Designing a minibinder against cellulose synthase operon protein D

A protein surface that mixes nonpolar side chains, exposed backbone and charged groups asks several things of a binder at once. Covering hydrocarbon is favorable, but a polar group that loses its water needs a partner in return. Cellulose synthase operon protein D from Alcaligenaceae posed this problem at a site where leucine, isoleucine and phenylalanine side chains lay among acidic and glycine-containing loops.

Target sequence: MFPPVISIESTMSNDPRYTAYLESQRRAAQWTVFLRAVAQALQSRLDVDELRQTMRAAGMQAAQELALPECETLADIEAAANRHWSQMGWGCVALSEQPDCLRISHAYAPFAEAFGAEPPDWLGSFLEGVYQQWFLLLGAGNALLVRFEGRDENGILNYRFGR

The starting design was a 93-residue minibinder that met this site mainly through its third strand and second helix.

Starting sequence: GPPAYAAVELYRRRRGYVVIRFLAPRPPPGGRPRWAIDELTDFDDEAEARRARERAVAESEAAGYVVVDPSDPEFRGNRYFLELLVRRFVEAD

The predicted pose of the binder on its target:
Amino acid sequence: MFPPVISIESTMSNDPRYTAYLESQRRAAQWTVFLRAVAQALQSRLDVDELRQTMRAAGMQAAQELALPECETLADIEAAANRHWSQMGWGCVALSEQPDCLRISHAYAPFAEAFGAEPPDWLGSFLEGVYQQWFLLLGAGNALLVRFEGRDENGILNYRFGR
Amino acid sequence: GPPAYAAVELYRRRRGYVVIRFLAPRPPPGGRPRWAIDELTDFDDEAEARRARERAVAESEAAGYVVVDPSDPEFRGNRYFLELLVRRFVEAD
Repeated sequence: MFPPVISIESTMSNDPRYTAYLESQRRAAQWTVFLRAVAQALQSRLDVDELRQTMRAAGMQAAQELALPECETLADIEAAANRHWSQMGWGCVALSEQPDCLRISHAYAPFAEAFGAEPPDWLGSFLEGVYQQWFLLLGAGNALLVRFEGRDENGILNYRFGR
Repeated sequence: GPPAYAAVELYRRRRGYVVIRFLAPRPPPGGRPRWAIDELTDFDDEAEARRARERAVAESEAAGYVVVDPSDPEFRGNRYFLELLVRRFVEAD
């Protein structure tokens, strides 16, 4: 009697978490072709510096829509940022102090869905803009800059915040 | 209500000096200042840094800011994050 050979399909169709997963997959699929087409069109019209500037500006605008509360510590900032990222399905961030900068390590940003397994580096400028704007709003000023340092072998996007 | 504030601080580095101007816009009644770094300048020479600090104070007063001592508890505001940045990005070797 047990369990009936409840197909994975049958068991999962009744689980609210599985239903949410399936809806997440459908939402991603409806945007993927459009996002790739837009990205390809942009690449055909803009050089890499213009692409980076456009992504940075878009990131700065996105950060204004993703308000952070008052934050006093790095842990506060990391937690507030990760609340947004988790809700959006945009991965997660770790902030770590280095001797001369703040390192920003962002994992699982969903750029591969739009651009394939090796997304162009200019996509990283979107998060450069997000973090730059958040730190500006937290009082860091324009003399301290977020700069994209690249994607490591694990796909983590690394940024440096400092002078 | 309270005015807009400025604070201009000089920090000694192991090799040189940094002058930082912080600005806080007029807070709402009962609110605390929200400090932001406005300008950050390096100097090799202490006397030059001190003159730059004096100029920044005068310029801030001329622009209508009340220049305050940010160590005063009344004006502390959101200084913990900014103090972290100063420690890591200004005072580090």

Every structure and effect described here was computed with a predictive model rather than measured. Each trial was made on the running best and compared with it.

1. L40V, in the binder's third strand, outperformed the starting design in silico. Leucine and valine both rested against target A143, so the local contact did little to explain the gain. Elsewhere, binder R32 and R87 formed salt bridges with target E72 and E97, respectively, and binder F81 gained a backbone hydrogen bond to E72, while binder L82 and F89 gave up some packing. The shorter, β-branched valine suits a strand and may have let the binder settle differently. L40V was carried forward.

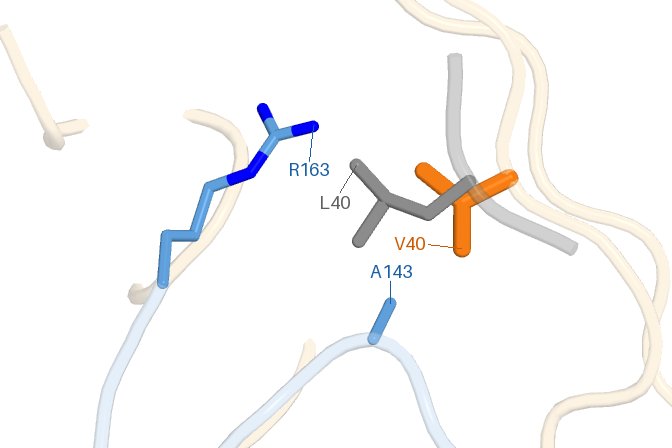
Binder substitution L40V beside target A143 and R163, with the old side chain gray, the new one orange and target residues blue. Dashes in these pictures mark polar contacts in a single prediction; the text counts only contacts that most of the models share.

2. R32A, in a binder loop, was predicted to diminish binding. The arginine had paired with target E72, whereas alanine made no lasting contact with the target. Removing a long, positive side chain beside this acidic loop was the likely cost, and R32 was kept.

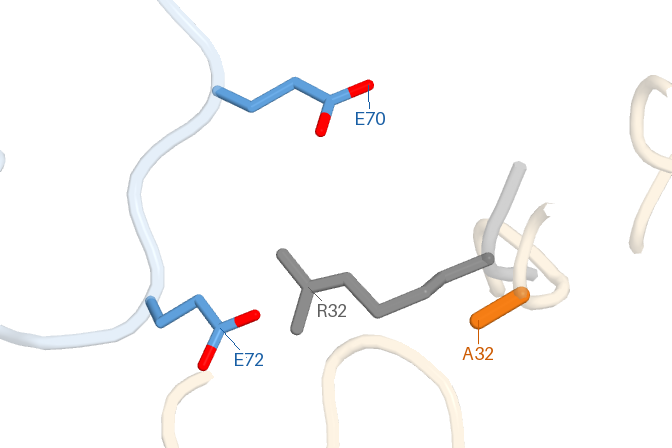
Binder substitution R32A, with target E70 and E72.

3. The pair A36V/A92L underperformed the running best in silico. In the third strand, valine lay against target G139 just as alanine had. Near the binder's C terminus, however, leucine lost the contact that A92 had made with target R163, and binder F89 left target A143. New contacts from binder N78 and L82 to target L138 and G139 did not make up the difference. One or both positions may have preferred a small residue, but neither substitution was tested alone, and both were discarded.

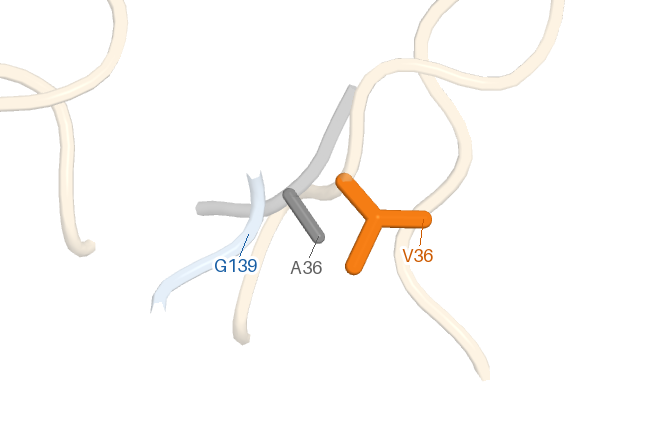
Binder substitution A36V, with target G139.

4. R13P/I37K/A92I was predicted to diminish binding greatly. In the running best, binder I37 had hydrogen-bonded through its backbone to target G139 and leaned on A140, while binder R13 and A92 lay by target R163. The variant could not be placed reliably on the target, so its contacts were unknown. Lysine may have brought charge into a snug strand contact, or proline may have distorted the loop at position 13, but the loss could not be assigned to any one substitution. None was retained.

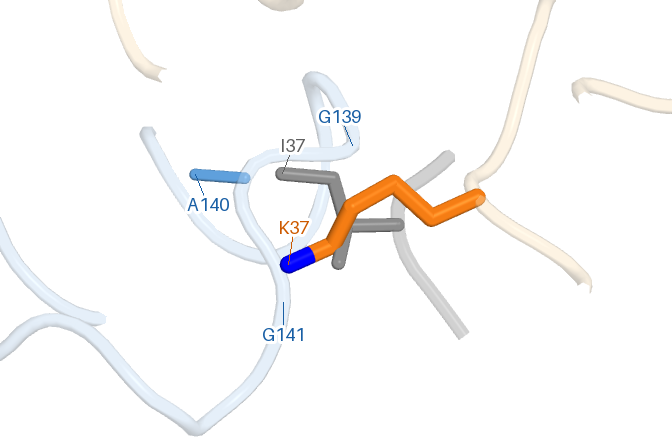
Binder substitution I37K, with target G139, A140 and G141.

5. With F81Y/F89Y, both in the second helix, the design underperformed in silico. Binder F81 had occupied a nonpolar patch formed by target I77, F135 and L138. Y81 still touched I77 and L138 but lost F135 and the backbone hydrogen bond to target E72. Binder Y89 stayed against target L144 and R163, left A143, and added hydrogen bonds involving A140 and R163. The added polar contacts evidently did not pay for what was lost, and both phenylalanines stayed.

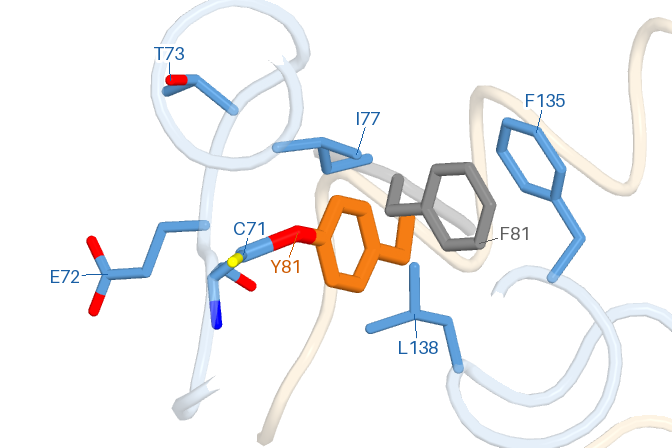
Binder substitution F81Y, with target C71, E72, T73, I77, F135 and L138.

6. F81Y alone underperformed the running best in silico by a wide margin and was rejected. The tyrosine found a hydrogen bond to the backbone of target L138, but again lost target F135 and the backbone bond to E72. Binder L84 and L85 also lost packing, and R87 lost its salt bridge. This isolated the cost of a single hydroxyl, which probably fitted poorly in the nonpolar patch. The milder loss in trial 5 suggested that F89Y had partly offset it.

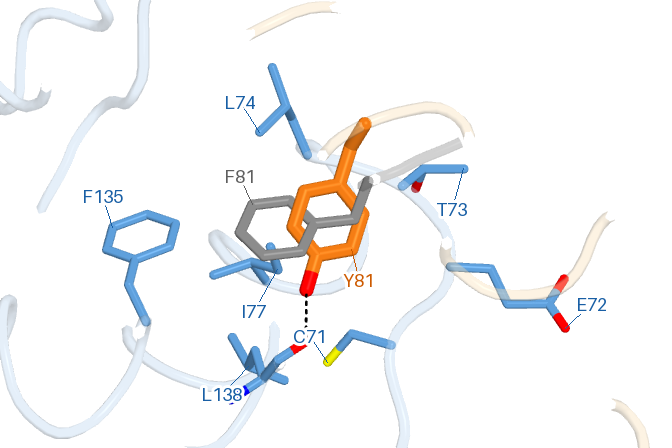
Binder substitution F81Y, with target C71, E72, T73, L74, I77, F135 and L138.

7. R34A/L84Y diminished predicted binding. Binder loop residue R34 had only grazed target L137, and alanine had no stable partner. On the helix, tyrosine covered the same target residues as leucine, L74 and E97. The clearer changes lay elsewhere, as the salt bridges from binder R32 to target E72 and from binder R88 to target E97 both disappeared. The larger ring may have crowded R88, although a cost from R34A could not be excluded. The running best was unchanged.

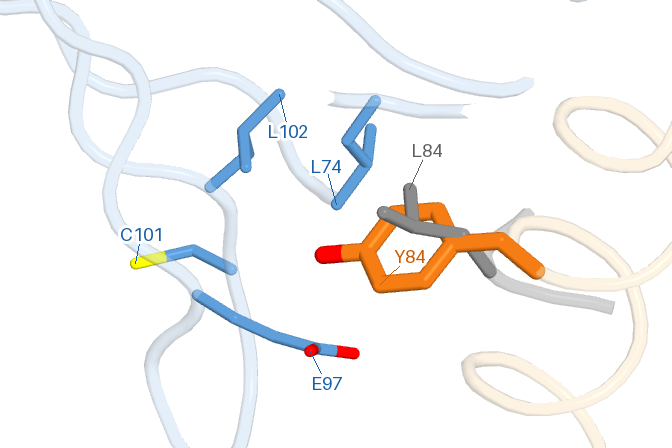
Binder substitution L84Y, with target L74, E97, C101 and L102.

8. I37T/E83L/F89L was predicted to boost binding. In the strand, T37 preserved the backbone pairing with target G139 and replaced packing on A140 with a hydrogen bond to its backbone. In the helix, F89 had touched target A143, L144 and R163, whereas L89 sat among C101, L144 and F161, a nonpolar group well suited to leucine. Position 83 made no persistent target contact before or after. The whole binder shifted, bringing its R79 to target L137 and L138 while loosening contacts at binder F81 and L84. No single substitution could be credited, and all three entered the running best.

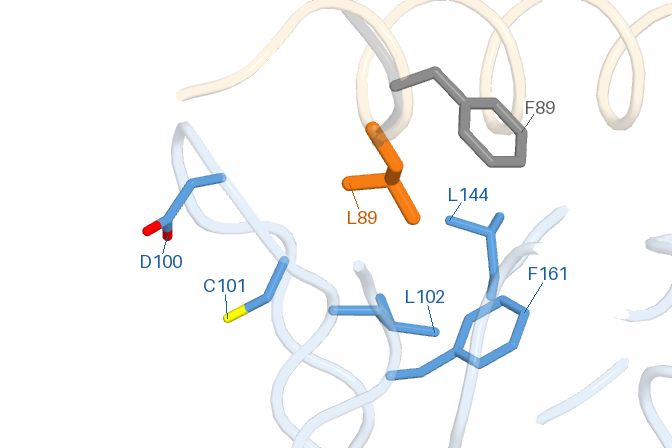
Binder substitution F89L, with the old binder laid onto the new pose beside target D100, C101, L102, L144 and F161.

9. T37I/R88I, which restored the original residue at position 37, outperformed the running best in silico. I37 gave up the hydrogen bond to target A140 but remained paired with G139. On the helix, the salt bridge from R88 to target E97 was exchanged for isoleucine packing against target D100, C101 and L144. The binder moved again: its R79 contacts were lost, Y80 met target T73, and F81 recovered its backbone bond to target E72. Burial at position 88 was plausibly worth more than an exposed ion pair, though the reversion may also have contributed. Both substitutions were carried forward.

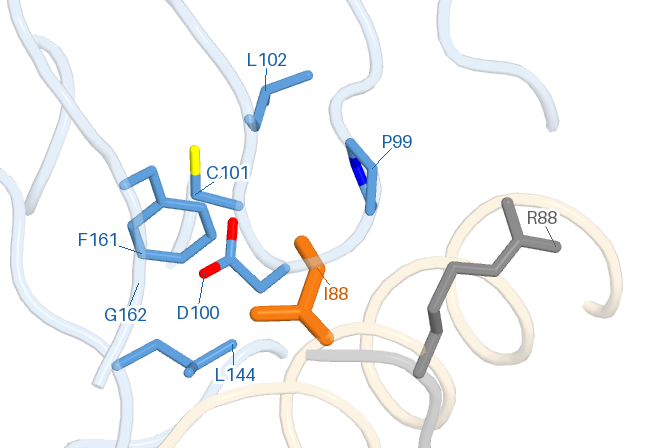
Binder substitution R88I, with target P99, D100, C101, L102, L144, F161 and G162.

10. I37S underperformed in silico. Serine made the same backbone hydrogen bond to target G139, so that bond did not explain the result. Farther away, binder R34, F81 and L85 lost contacts with target E70, E72 and F161, respectively. Isoleucine and threonine are both β-branched, and the unbranched serine may have held the strand less firmly in shape. I37 remained in place.

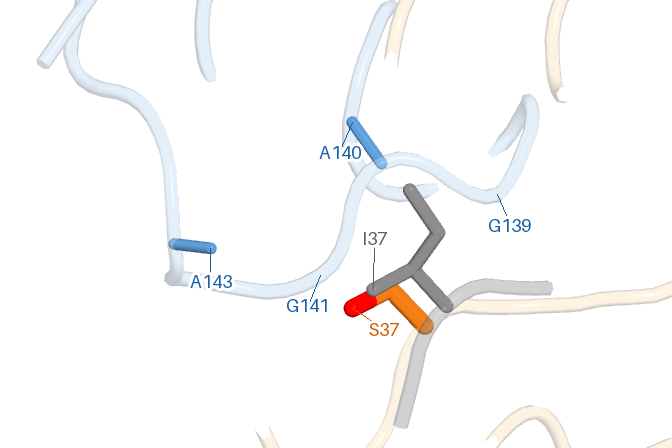
Binder substitution I37S, with target G139, A140, G141 and A143.

11. Together, R13E/F81Y were predicted to diminish binding. Replacing binder R13 removed a positive charge near target R163, but the glutamate formed no salt bridge in return. Y81 kept the backbone bond to target E72 and hydrogen-bonded to the backbone of L138, yet lost F135. Binder R32, I88 and E91 also lost contacts. Given trial 6, tyrosine was the likelier cause, and the value of the charge reversal remained unknown. Neither substitution was kept.

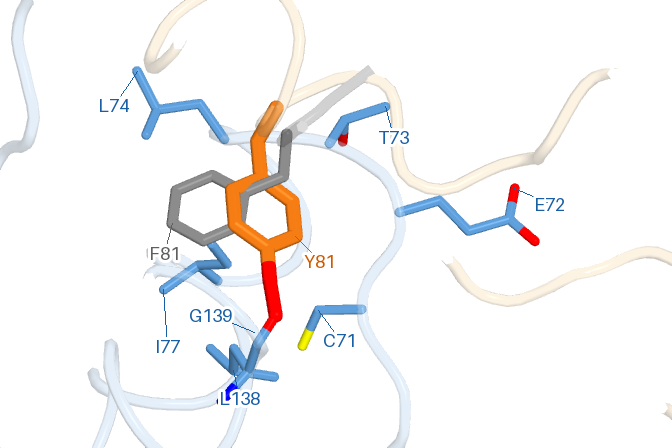
Binder substitution F81Y, with target C71, E72, T73, L74, I77, L138 and G139.

12. R87Q, in the second helix, left predicted binding essentially unchanged. Arginine had formed a salt bridge with target E97, hydrogen-bonded to the backbone of Q98 and P99, and lain against P99. Glutamine kept only the hydrogen bond to P99, while binder L84 regained target L74. The arginine's polar network apparently added little net benefit, perhaps because water competed for the same groups. The running best retained R87.

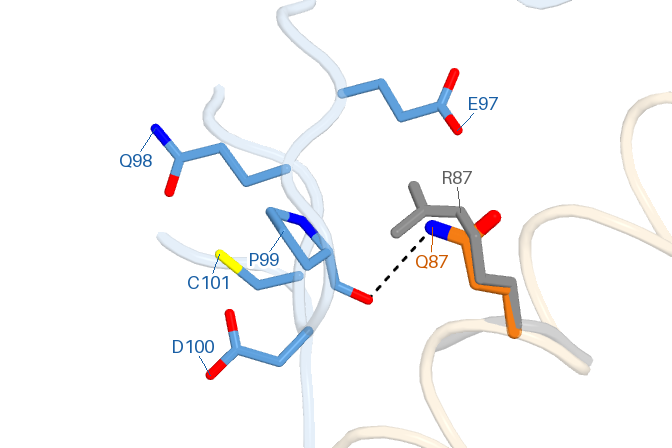
Binder substitution R87Q, with target E97, Q98, P99, D100 and C101.

13. E91P, at the end of the second helix, sharply diminished predicted binding. Glutamate had rested against target P99 and D100, which proline only brushed. Its neighbors suffered too, as binder R87 lost contacts with target Q98 and P99, and binder A92 left target R163. Proline lacks the amide hydrogen needed for helical hydrogen bonding, so it probably disturbed this whole turn. E91 was kept.

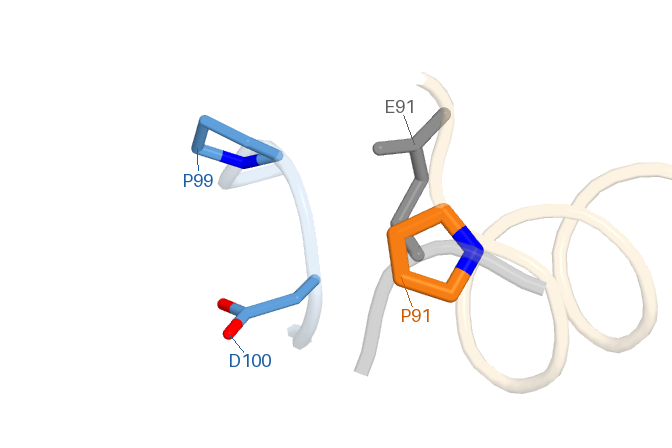
Binder substitution E91P, with target P99 and D100.

14. The loop substitution R34K performed on a par with the running best in silico. Arginine had lain against target E70 and formed a salt bridge with it, whereas lysine scarcely reached it. The bridge from binder R32 to target E72 vanished as well. Because lysine preserved the charge that alanine had removed in trials 2 and 7, the loop's overall positive charge may have mattered more than any particular ion pair. R34 stayed.

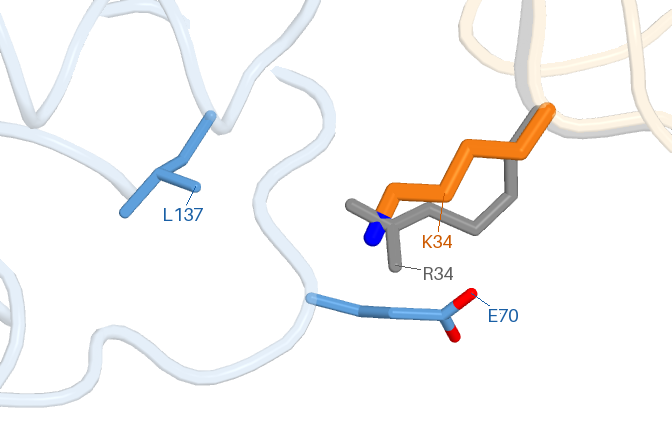
Binder substitution R34K, with target E70 and L137.

15. R34M/F81Y/L84P underperformed severely in silico. Methionine still touched target E70 but could not form the salt bridge. Y81 this time retained target F135 and hydrogen-bonded to its backbone, and P84 kept target E97 while adding L74. Binder Y80, I88 and E91, however, lost contacts along the helix. A proline within that helix, the hydroxyl at position 81 and the missing loop charge could each have contributed, and all were discarded.

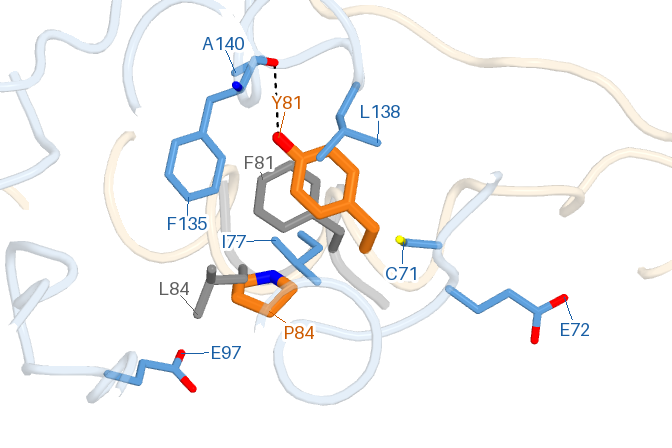
Binder substitutions F81Y and L84P, with target C71, E72, I77, E97, F135, L138 and A140.

16. L84I/L89D was predicted to diminish binding drastically. Binder L84 had rested on target E97, and L89 had lain against target L144 and R163, with a backbone hydrogen bond to the latter. No dependable arrangement of the complex emerged for the variant. Placing a carboxylate against nonpolar L144 seemed more damaging than exchanging leucine for its isomer, but the two were not separated. Neither was adopted.

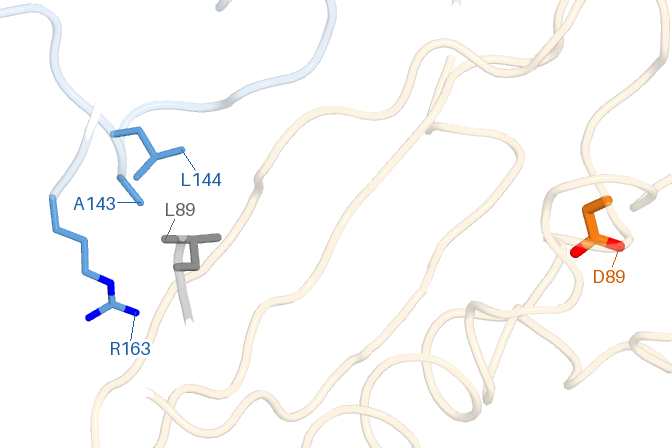
Binder substitution L89D, with the variant laid onto the earlier design's pose beside target A143, L144 and R163.

The best design overall was that of trial 9. It differed from the start by L40V/E83L/R88I/F89L and far outperformed it in silico, with a confidently predicted interface.

Final sequence: GPPAYAAVELYRRRRGYVVIRFLAPRPPPGGRPRWAIDEVTDFDDEAEARRARERAVAESEAAGYVVVDPSDPEFRGNRYFLLLLVRILVEAD

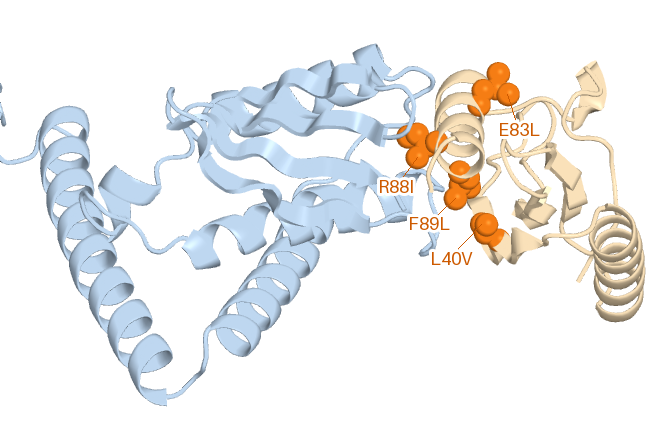
The whole final complex, with the target pale blue, the binder pale orange and the side chains that differ from the start as orange spheres.

Against this target, the predictions favored a binder helix with a nonpolar face. Phenylalanine at position 81 covered target I77, F135 and L138, while aliphatic side chains at 85, 88 and 89 gathered around target L144, although the substitutions at 88 and 89 were tested only in combination. Beside the helix, they favored a strand paired with target G139, with β-branched residues at binder positions 37 and 40. Positive charge at binder positions 32 and 34 appeared to suit the target's acidic E70 and E72, while lysine at 34 and glutamine at 87 were each tolerated.

The predictions most clearly disfavored tyrosine at binder position 81 and proline at 91, followed by serine at 37 and alanine at 32. On the weaker evidence of combined substitutions, they also argued against proline at 84, charged residues at 37 or 89, and added bulk at 36 or 92.